The starting design was an 82-residue minibinder set with two helices against its target, the nicotinamide-nucleotide amidohydrolase PncC from Rhodobacterales.

Target sequence: MTALLAPRILERAKAQGKTVTCAESCTGGMVAAALTDIAGSSAIFERGFVTYSNTAKQDMLGVLPDTLQTFGAVSEEVAREMANGARQAAKSDIAVAISGIAGPGGSEHKPEGRVCFALATAQGTHTETIEFGALGRAQVRNKAKDHALSLILSAL

Starting binder: RIEALERAKERLERRFLAAKERGETGLARRLWRAHTEAFRLLVEVERAGERFAGDPTPANRERYERALRRAEREIERFLAAQ

A model of the two together, with the target as the first chain:
């Protein structure tokens, strides 16, 4: 029931008076689109960030050049900085970040389907990596979107 | 089979949210871990299914069936551990 995540997020975030943002790379705005599909979402979602290049991650979210150089864009370290930067820039309670390789093929000597996530809240930032594998570009992007929505929901 | 597993994973999510509402922090953490593991098991099923679809050998068919059986067993175990 992946289609019901956004309505649950809206309900719970409104009830708690909390706001949400997102920092997307490989999902290309799909998380923001899913959130805004729900009528009334402006109560909890003012802005999201699509940082499809390393320069955008630095300029928009303050991701450190050294972190990008050391770990590459698809890393928990970069995802952490993306989430923290988004949370600060949006002045939101919760931020999710997604940085990964949807395919076809791998990148930065990393395999196709690796997606790194971060979830930032007032309590701190937690990261994880999911290896989706070669499911195909569309499937990897869609599953990453759903997992990002699940992570937001877990913080509410 | 995959659709049923997706519904079971969603039930774990619902139980997690219910545990949070009741302030049962320990249970909520265990349920979220179970939900995350269910998610990873489903990813493994999908990967095995794609391999079989792309190379339909008896060995790949058996790997796909094994992944399905493991996911079914483990997710049912997670649901029963309440």
């Amino acid at each position: 029931m992946t289609a019901l995540l956004a309505p649950r997020i809206l309900e719970r975030a409104k009830a708690q008076g909390k706001t949400v943002t997102c920092a997307e790379s490989c999902t290309g705005g799909m998380v923001a689109a899913a959130l805004t599909d729900i009528a009334g979402s402006s109560a909890i979602f003012e802005r999201g960030f699509v940082t499809y290049s390393n320069t955008a991650k630095q300029d928009m979210l303050g991701v450190l050049p050294d972190t990008l150089q050391t770990f590459g864009a698809v890393s928990e370290e970069v995802a952490r900085e993306m989430a923290n930067g988004a949370r600060q820039a949006a002045k939101s309670d919760i931020a999710v970040a997604i940085s990964g390789i949807a395919g076809p093929g791998g990148s930065e000597h990393k395999p196709e389907g690796r997606v790194c996530f971060a979830l930032a809240t007032a309590q701190g930032t937690h990261t994880e990596t999911i290896e989706f594998g070669a499911l195909g570009r569309a499937q990897v992007r869609n599953k990453a979107k759903d997992h990002a929505l699940s992570l937001i929901l877990s913080a509410l | 089979r995959i659709e049923a597993l997706e519904r079971a994973k969603e039930r774990l999510e619902r139980r997690f949210l219910a545990a949070k509402e009741r302030g049962e922090t320990g249970l909520a953490r265990r349920l979220w871990r179970a939900h995350t593991e269910a998610f990873r098991l489903l990813v493994e099923v999908e990967r095995a299914g794609e391999r079989f679809a792309g190379d339909p050998t008896p060995a790949n068919r058996e790997r796909y069936e094994r992944a399905l059986r493991r996911a079914e067993r483990e997710i049912e175990r997670f649901l029963a551990a309440q």

All structures and binding effects described here were computed, not measured. Binder helix 1 lay against the target helices bearing Arg8, Arg12, Leu153 and Ser154. Helix 2 followed the target strand from Glu128 to Glu131 and the loop from Phe132 to Leu135. Each round altered the baseline, the best design at that point.

## Round 1: Arg47 to His

With Arg47 mutated to His, binding was expected to weaken greatly. Arginine had hydrogen-bonded to the backbone of target Glu131 and rested on Phe132 and Gly133. The variant could not be placed reliably, perhaps because histidine lacked that reach.

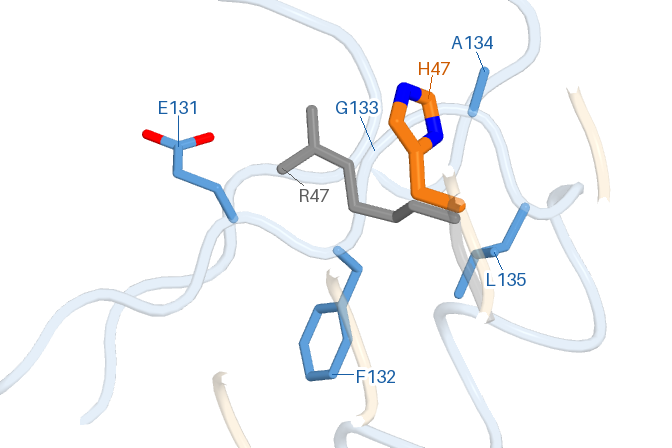
Arg47 to His, with the old side chain gray, the new one orange and target Glu131 through Leu135 blue. Throughout, dashed lines are the polar contacts of just the one model drawn; the discussion ignores those that don't recur across predictions.

## Round 2: Arg40 to Phe

The Arg40 to Phe variant was predicted to engage the target far less strongly than the baseline did. Arginine had formed a salt bridge with target Glu128 and a hydrogen bond to the Thr129 backbone. A phenyl ring can supply neither, and no dependable binding arrangement emerged.

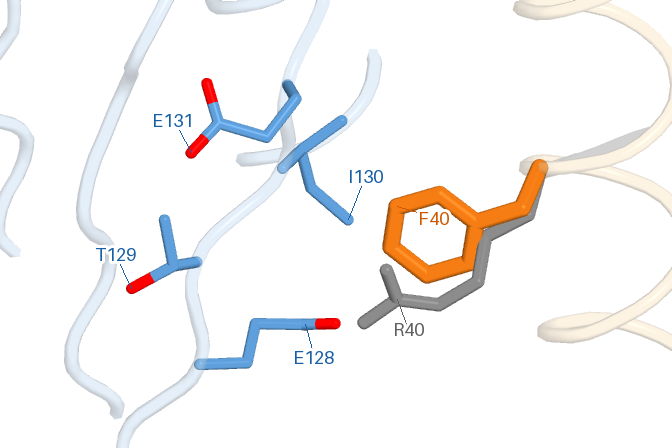
Arg40 to Phe, overlaid on the baseline pose, beside target Glu128 through Glu131.

## Round 3: Glu10 to Asp

Computed affinity after Glu10 to Asp stood about level with the baseline's. Glutamate had grazed target Met1 and Leu4, whereas aspartate lay against Met1 and hydrogen-bonded to its backbone. This brought no evident benefit, and the starting design remained the baseline.

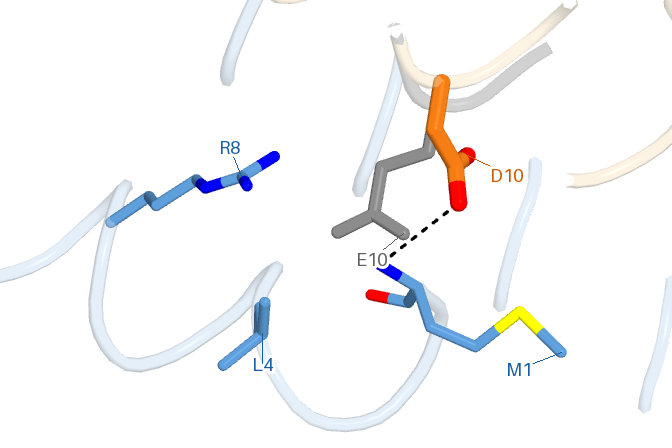
Glu10 to Asp near target Met1, Leu4 and Arg8.

## Round 4: Arg14 to Asp

The Arg14 to Asp variant's predicted affinity increased. A positive charge beside target Arg8 gave way to a salt bridge with it, probably turning repulsion into attraction. The mutation was kept.

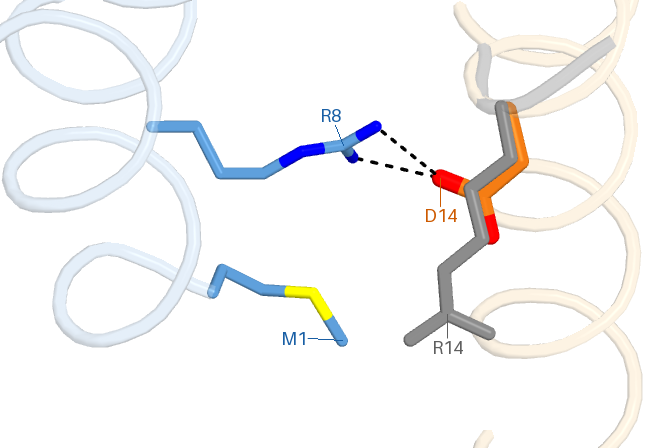
Arg14 to Asp near target Met1 and Arg8.

## Round 5: Arg47 to Phe

After Arg47 to Phe, the binder showed a loss in modelled affinity relative to the new baseline. The ring settled on target Ala134 and Leu135, giving up the Glu131 backbone bond. Despite added packing elsewhere, binder Glu13 and Arg40 also lost their salt bridges.

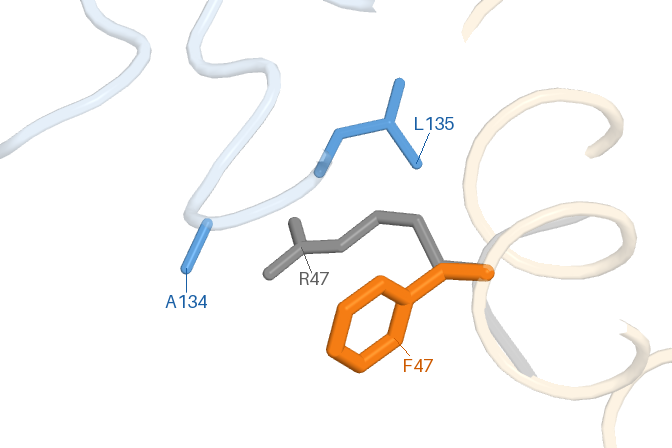
Arg47 to Phe near target Ala134 and Leu135, with the earlier binder overlaid on the new pose.

## Round 6: Phe39 to Ser

When Phe39 became Ser, binding was expected to weaken sharply. The ring had nestled against target Ile130, Phe132 and His147. Small, polar serine presumably could not cover this patch, although the variant's placement was too uncertain to tell.

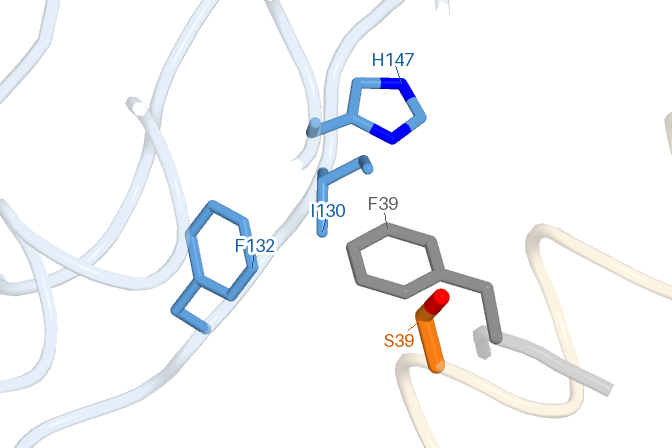
Phe39 to Ser beside target Ile130, Phe132 and His147.

## Round 7: Glu21 to Trp and Arg40 to Gln

The variant combining Glu21 to Trp with Arg40 to Gln was predicted to bind far less strongly than the baseline. Their respective salt bridges to target Arg12 and Glu128 disappeared. Tryptophan only brushed target Arg12 and Gln16, while glutamine hydrogen-bonded to the Glu131 backbone. The two mutations' effects could not be separated.

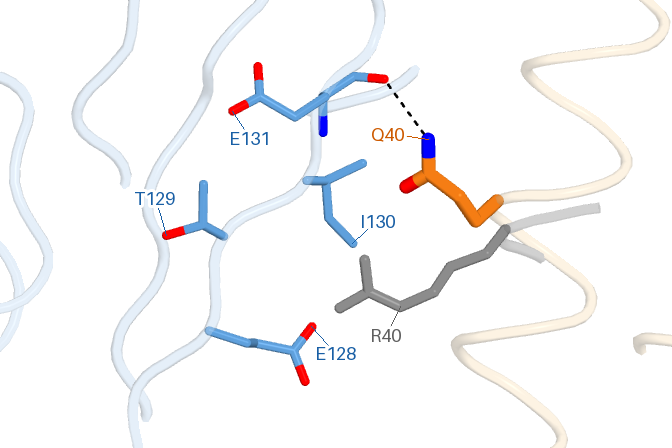
Arg40 to Gln beside target Glu128 through Glu131.

## Round 8: Glu21 to Phe

Computed affinity after Glu21 to Phe stood far below the baseline's. The salt bridge to target Arg12 vanished, the ring found no lasting contact, and binder Glu13 lost its bridge to target Arg8. This suggested that position 21 needed negative charge more than bulk.

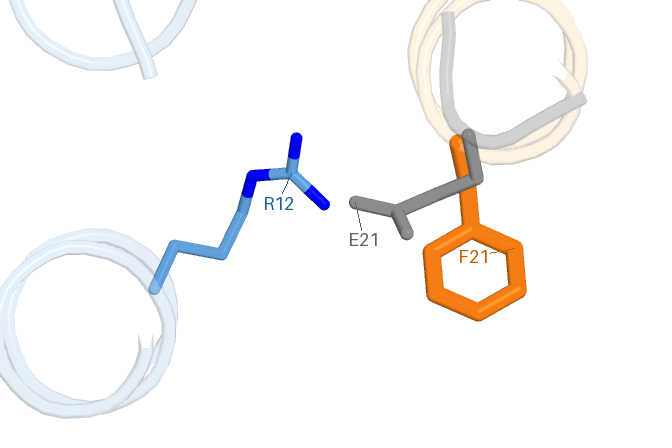
Glu21 to Phe, shown with target Arg12.

## Round 9: Glu50 to Ala

The Glu50 to Ala variant's predicted affinity rose. Glutamate had leaned on target Leu135; alanine only skimmed Ala134 and Leu135, while binder Val43 gained contact with target Ile130. Removing a charge from a hydrophobic surface may have helped. The mutation joined the baseline.

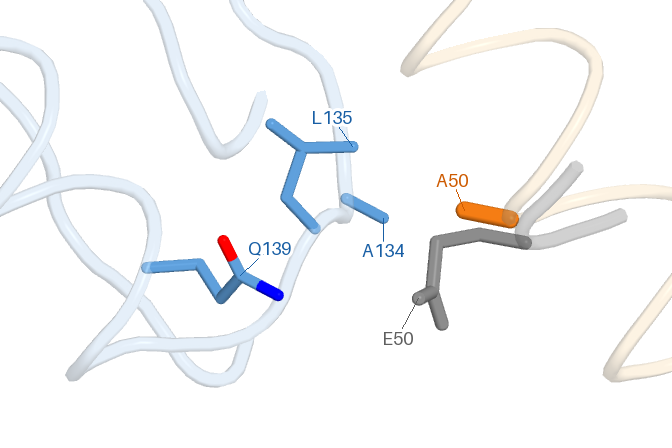
Glu50 to Ala near target Ala134, Leu135 and Gln139.

## Round 10: Phe39 to Val

After Phe39 to Val, the binder showed a large loss in modelled affinity. Valine scarcely reached target Ile130 and His147 and lost Phe132 altogether. Taken with the serine result, this implied that the patch required a large side chain, hydrophobicity alone being insufficient.

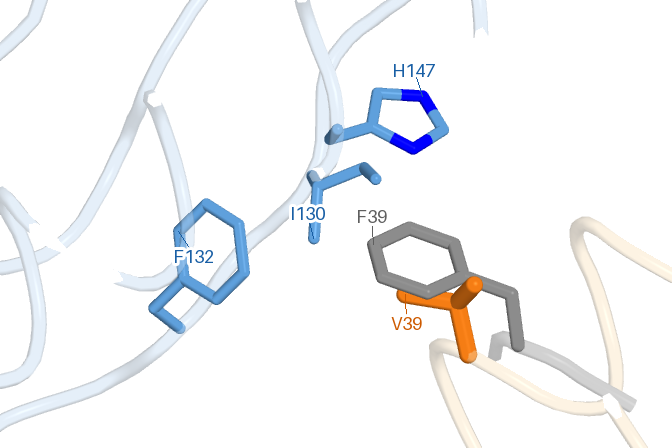
Phe39 to Val beside target Ile130, Phe132 and His147.

## Round 11: Lys20 to Tyr

With Lys20 changed to Tyr, binding was expected to weaken severely. Although close to the like charge of target Arg12, lysine had hydrogen-bonded to the backbones of Ser154 and Leu156. Those bonds may have outweighed any repulsion; the tyrosine variant yielded no trustworthy placement.

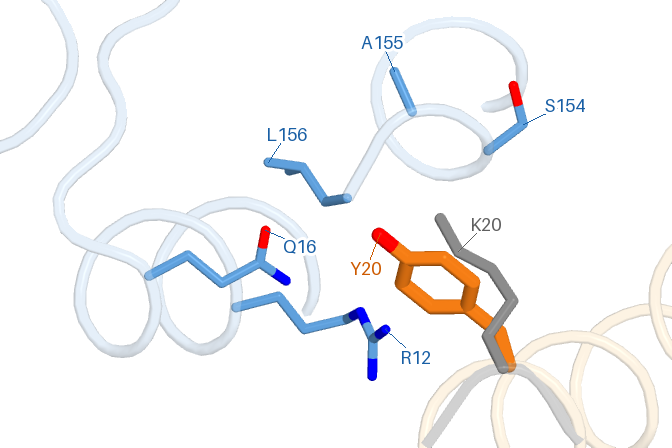
Lys20 to Tyr, overlaid on the baseline pose, near target Arg12, Gln16 and Ser154 through Leu156.

## Round 12: Glu13 to Met and Gly54 to Arg

The variant carrying Glu13 to Met and Gly54 to Arg was predicted to engage the target more strongly than the baseline did. Glu13, which by then hydrogen-bonded to target Ser150 and touched Leu153, gave way to a methionine packed against both. Arg54 bonded to the backbone of target Ala134, where glycine had made no stable contact. Either could have been responsible, and both were carried forward.

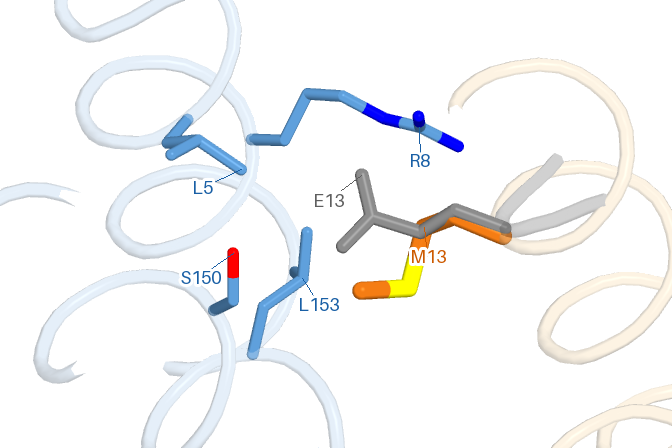
Glu13 to Met near target Leu5, Arg8, Ser150 and Leu153.

## Round 13: Glu21 to Asp

Computed affinity after Glu21 to Asp stood above the baseline's, and the mutation was retained. Both acids formed a salt bridge with target Arg12, so the contacts did not explain the gain.

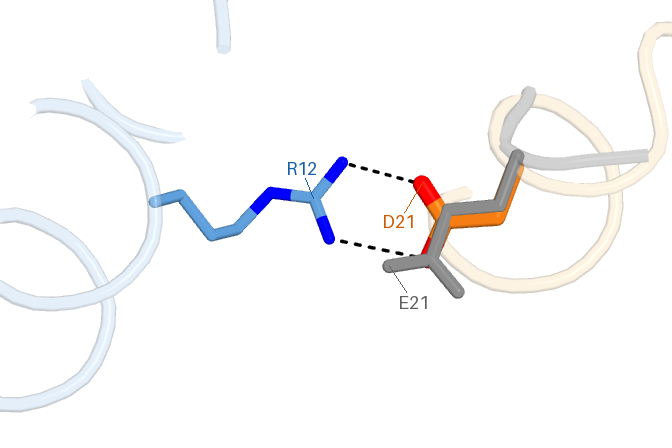
Glu21 to Asp, shown with target Arg12.

## Round 14: Arg47 to His

On the updated baseline, the Arg47 to His variant's predicted affinity fell steeply. Histidine kept contact with target Gly133 but lost the Glu131 backbone bond and the packing against Glu131 and Phe132. Arginine's combination of length and hydrogen bonding appeared hard to replace.

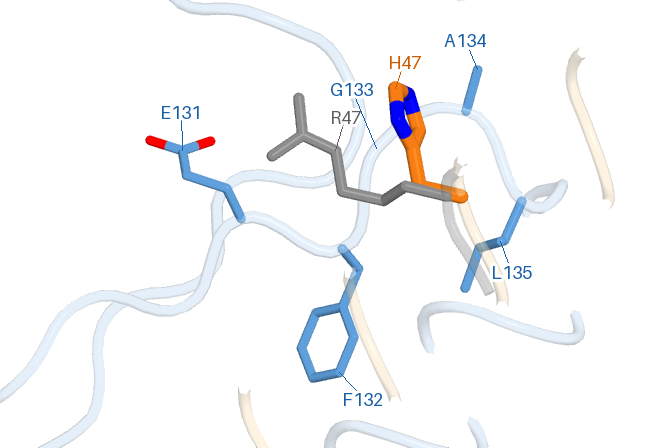
Arg47 to His beside target Glu131 through Leu135.

## Round 15: Val43 to Ala

After Val43 to Ala, the binder showed a large drop in modelled affinity. Valine had sat against target Ile130 and Phe132, whereas alanine hardly reached Phe132, probably leaving a gap. Binder Glu46 also lost its packing against target Leu135 and Lys143.

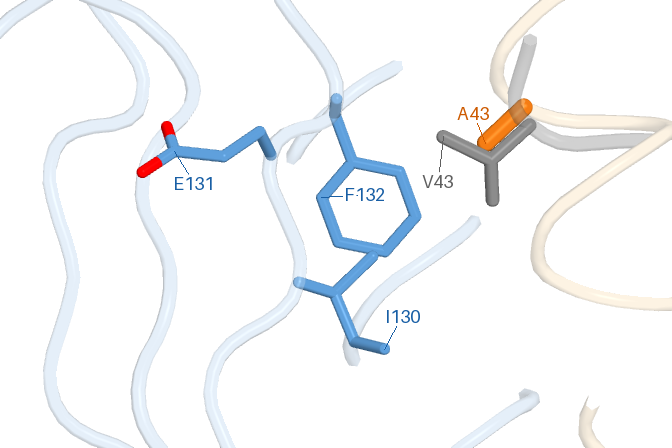
Val43 to Ala beside target Ile130, Glu131 and Phe132.

## Round 16: Glu10 to Ile

When Glu10 became Ile, binding was expected to persist essentially unchanged. Isoleucine replaced glancing contacts with packing against target Leu4 and Leu5. Losses elsewhere, including binder Arg40's salt bridge and Lys20's bond to target Leu156, may have offset this. The mutation was not kept.

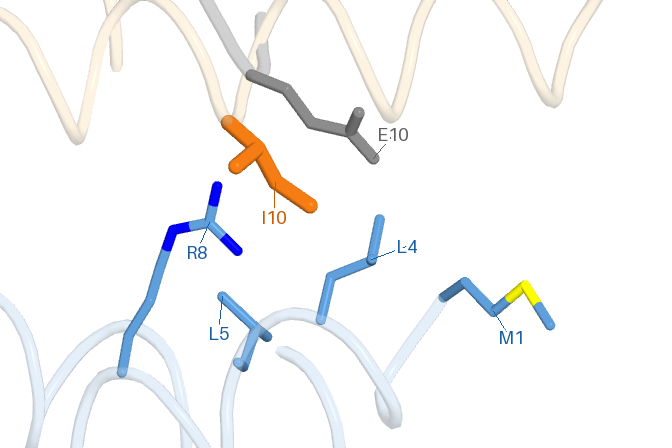
Glu10 to Ile near target Met1, Leu4, Leu5 and Arg8.

## The resulting design

The best design was that of round 13, which carried Arg14 to Asp, Glu50 to Ala, Glu13 to Met, Gly54 to Arg and Glu21 to Asp. It was predicted to bind far better than the starting design, with a confidently modelled interface.

Final binder: RIEALERAKERLMDRFLAAKDRGETGLARRLWRAHTEAFRLLVEVERAGARFARDPTPANRERYERALRRAEREIERFLAAQ

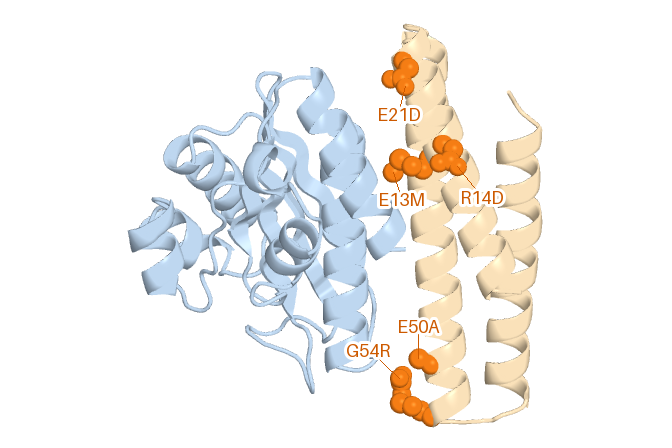
The final complex, with the target pale blue, the binder pale orange and side chains differing from the start as orange spheres.

## What the target favored

On binder helix 1, the predictions favored aspartates at 14 and 21, facing target Arg8 and Arg12, and lysine at 20, bonding to the target's C-terminal backbone. On helix 2, they favored a large aromatic at 39 and valine's hydrophobic bulk at 43, together covering target Ile130 and Phe132. Arginines at binder positions 40 and 47 supplied polar contacts along the target strand, and alanine suited position 50 better than glutamate. Binder Met13 and Arg54 were supported only as a pair, while position 10 tolerated both substitutions tried.

The predictions argued against a positive charge at binder position 14, smaller side chains at 39 or 43, and aromatic rings in place of the charged residues at 20, 21, 40 or 47.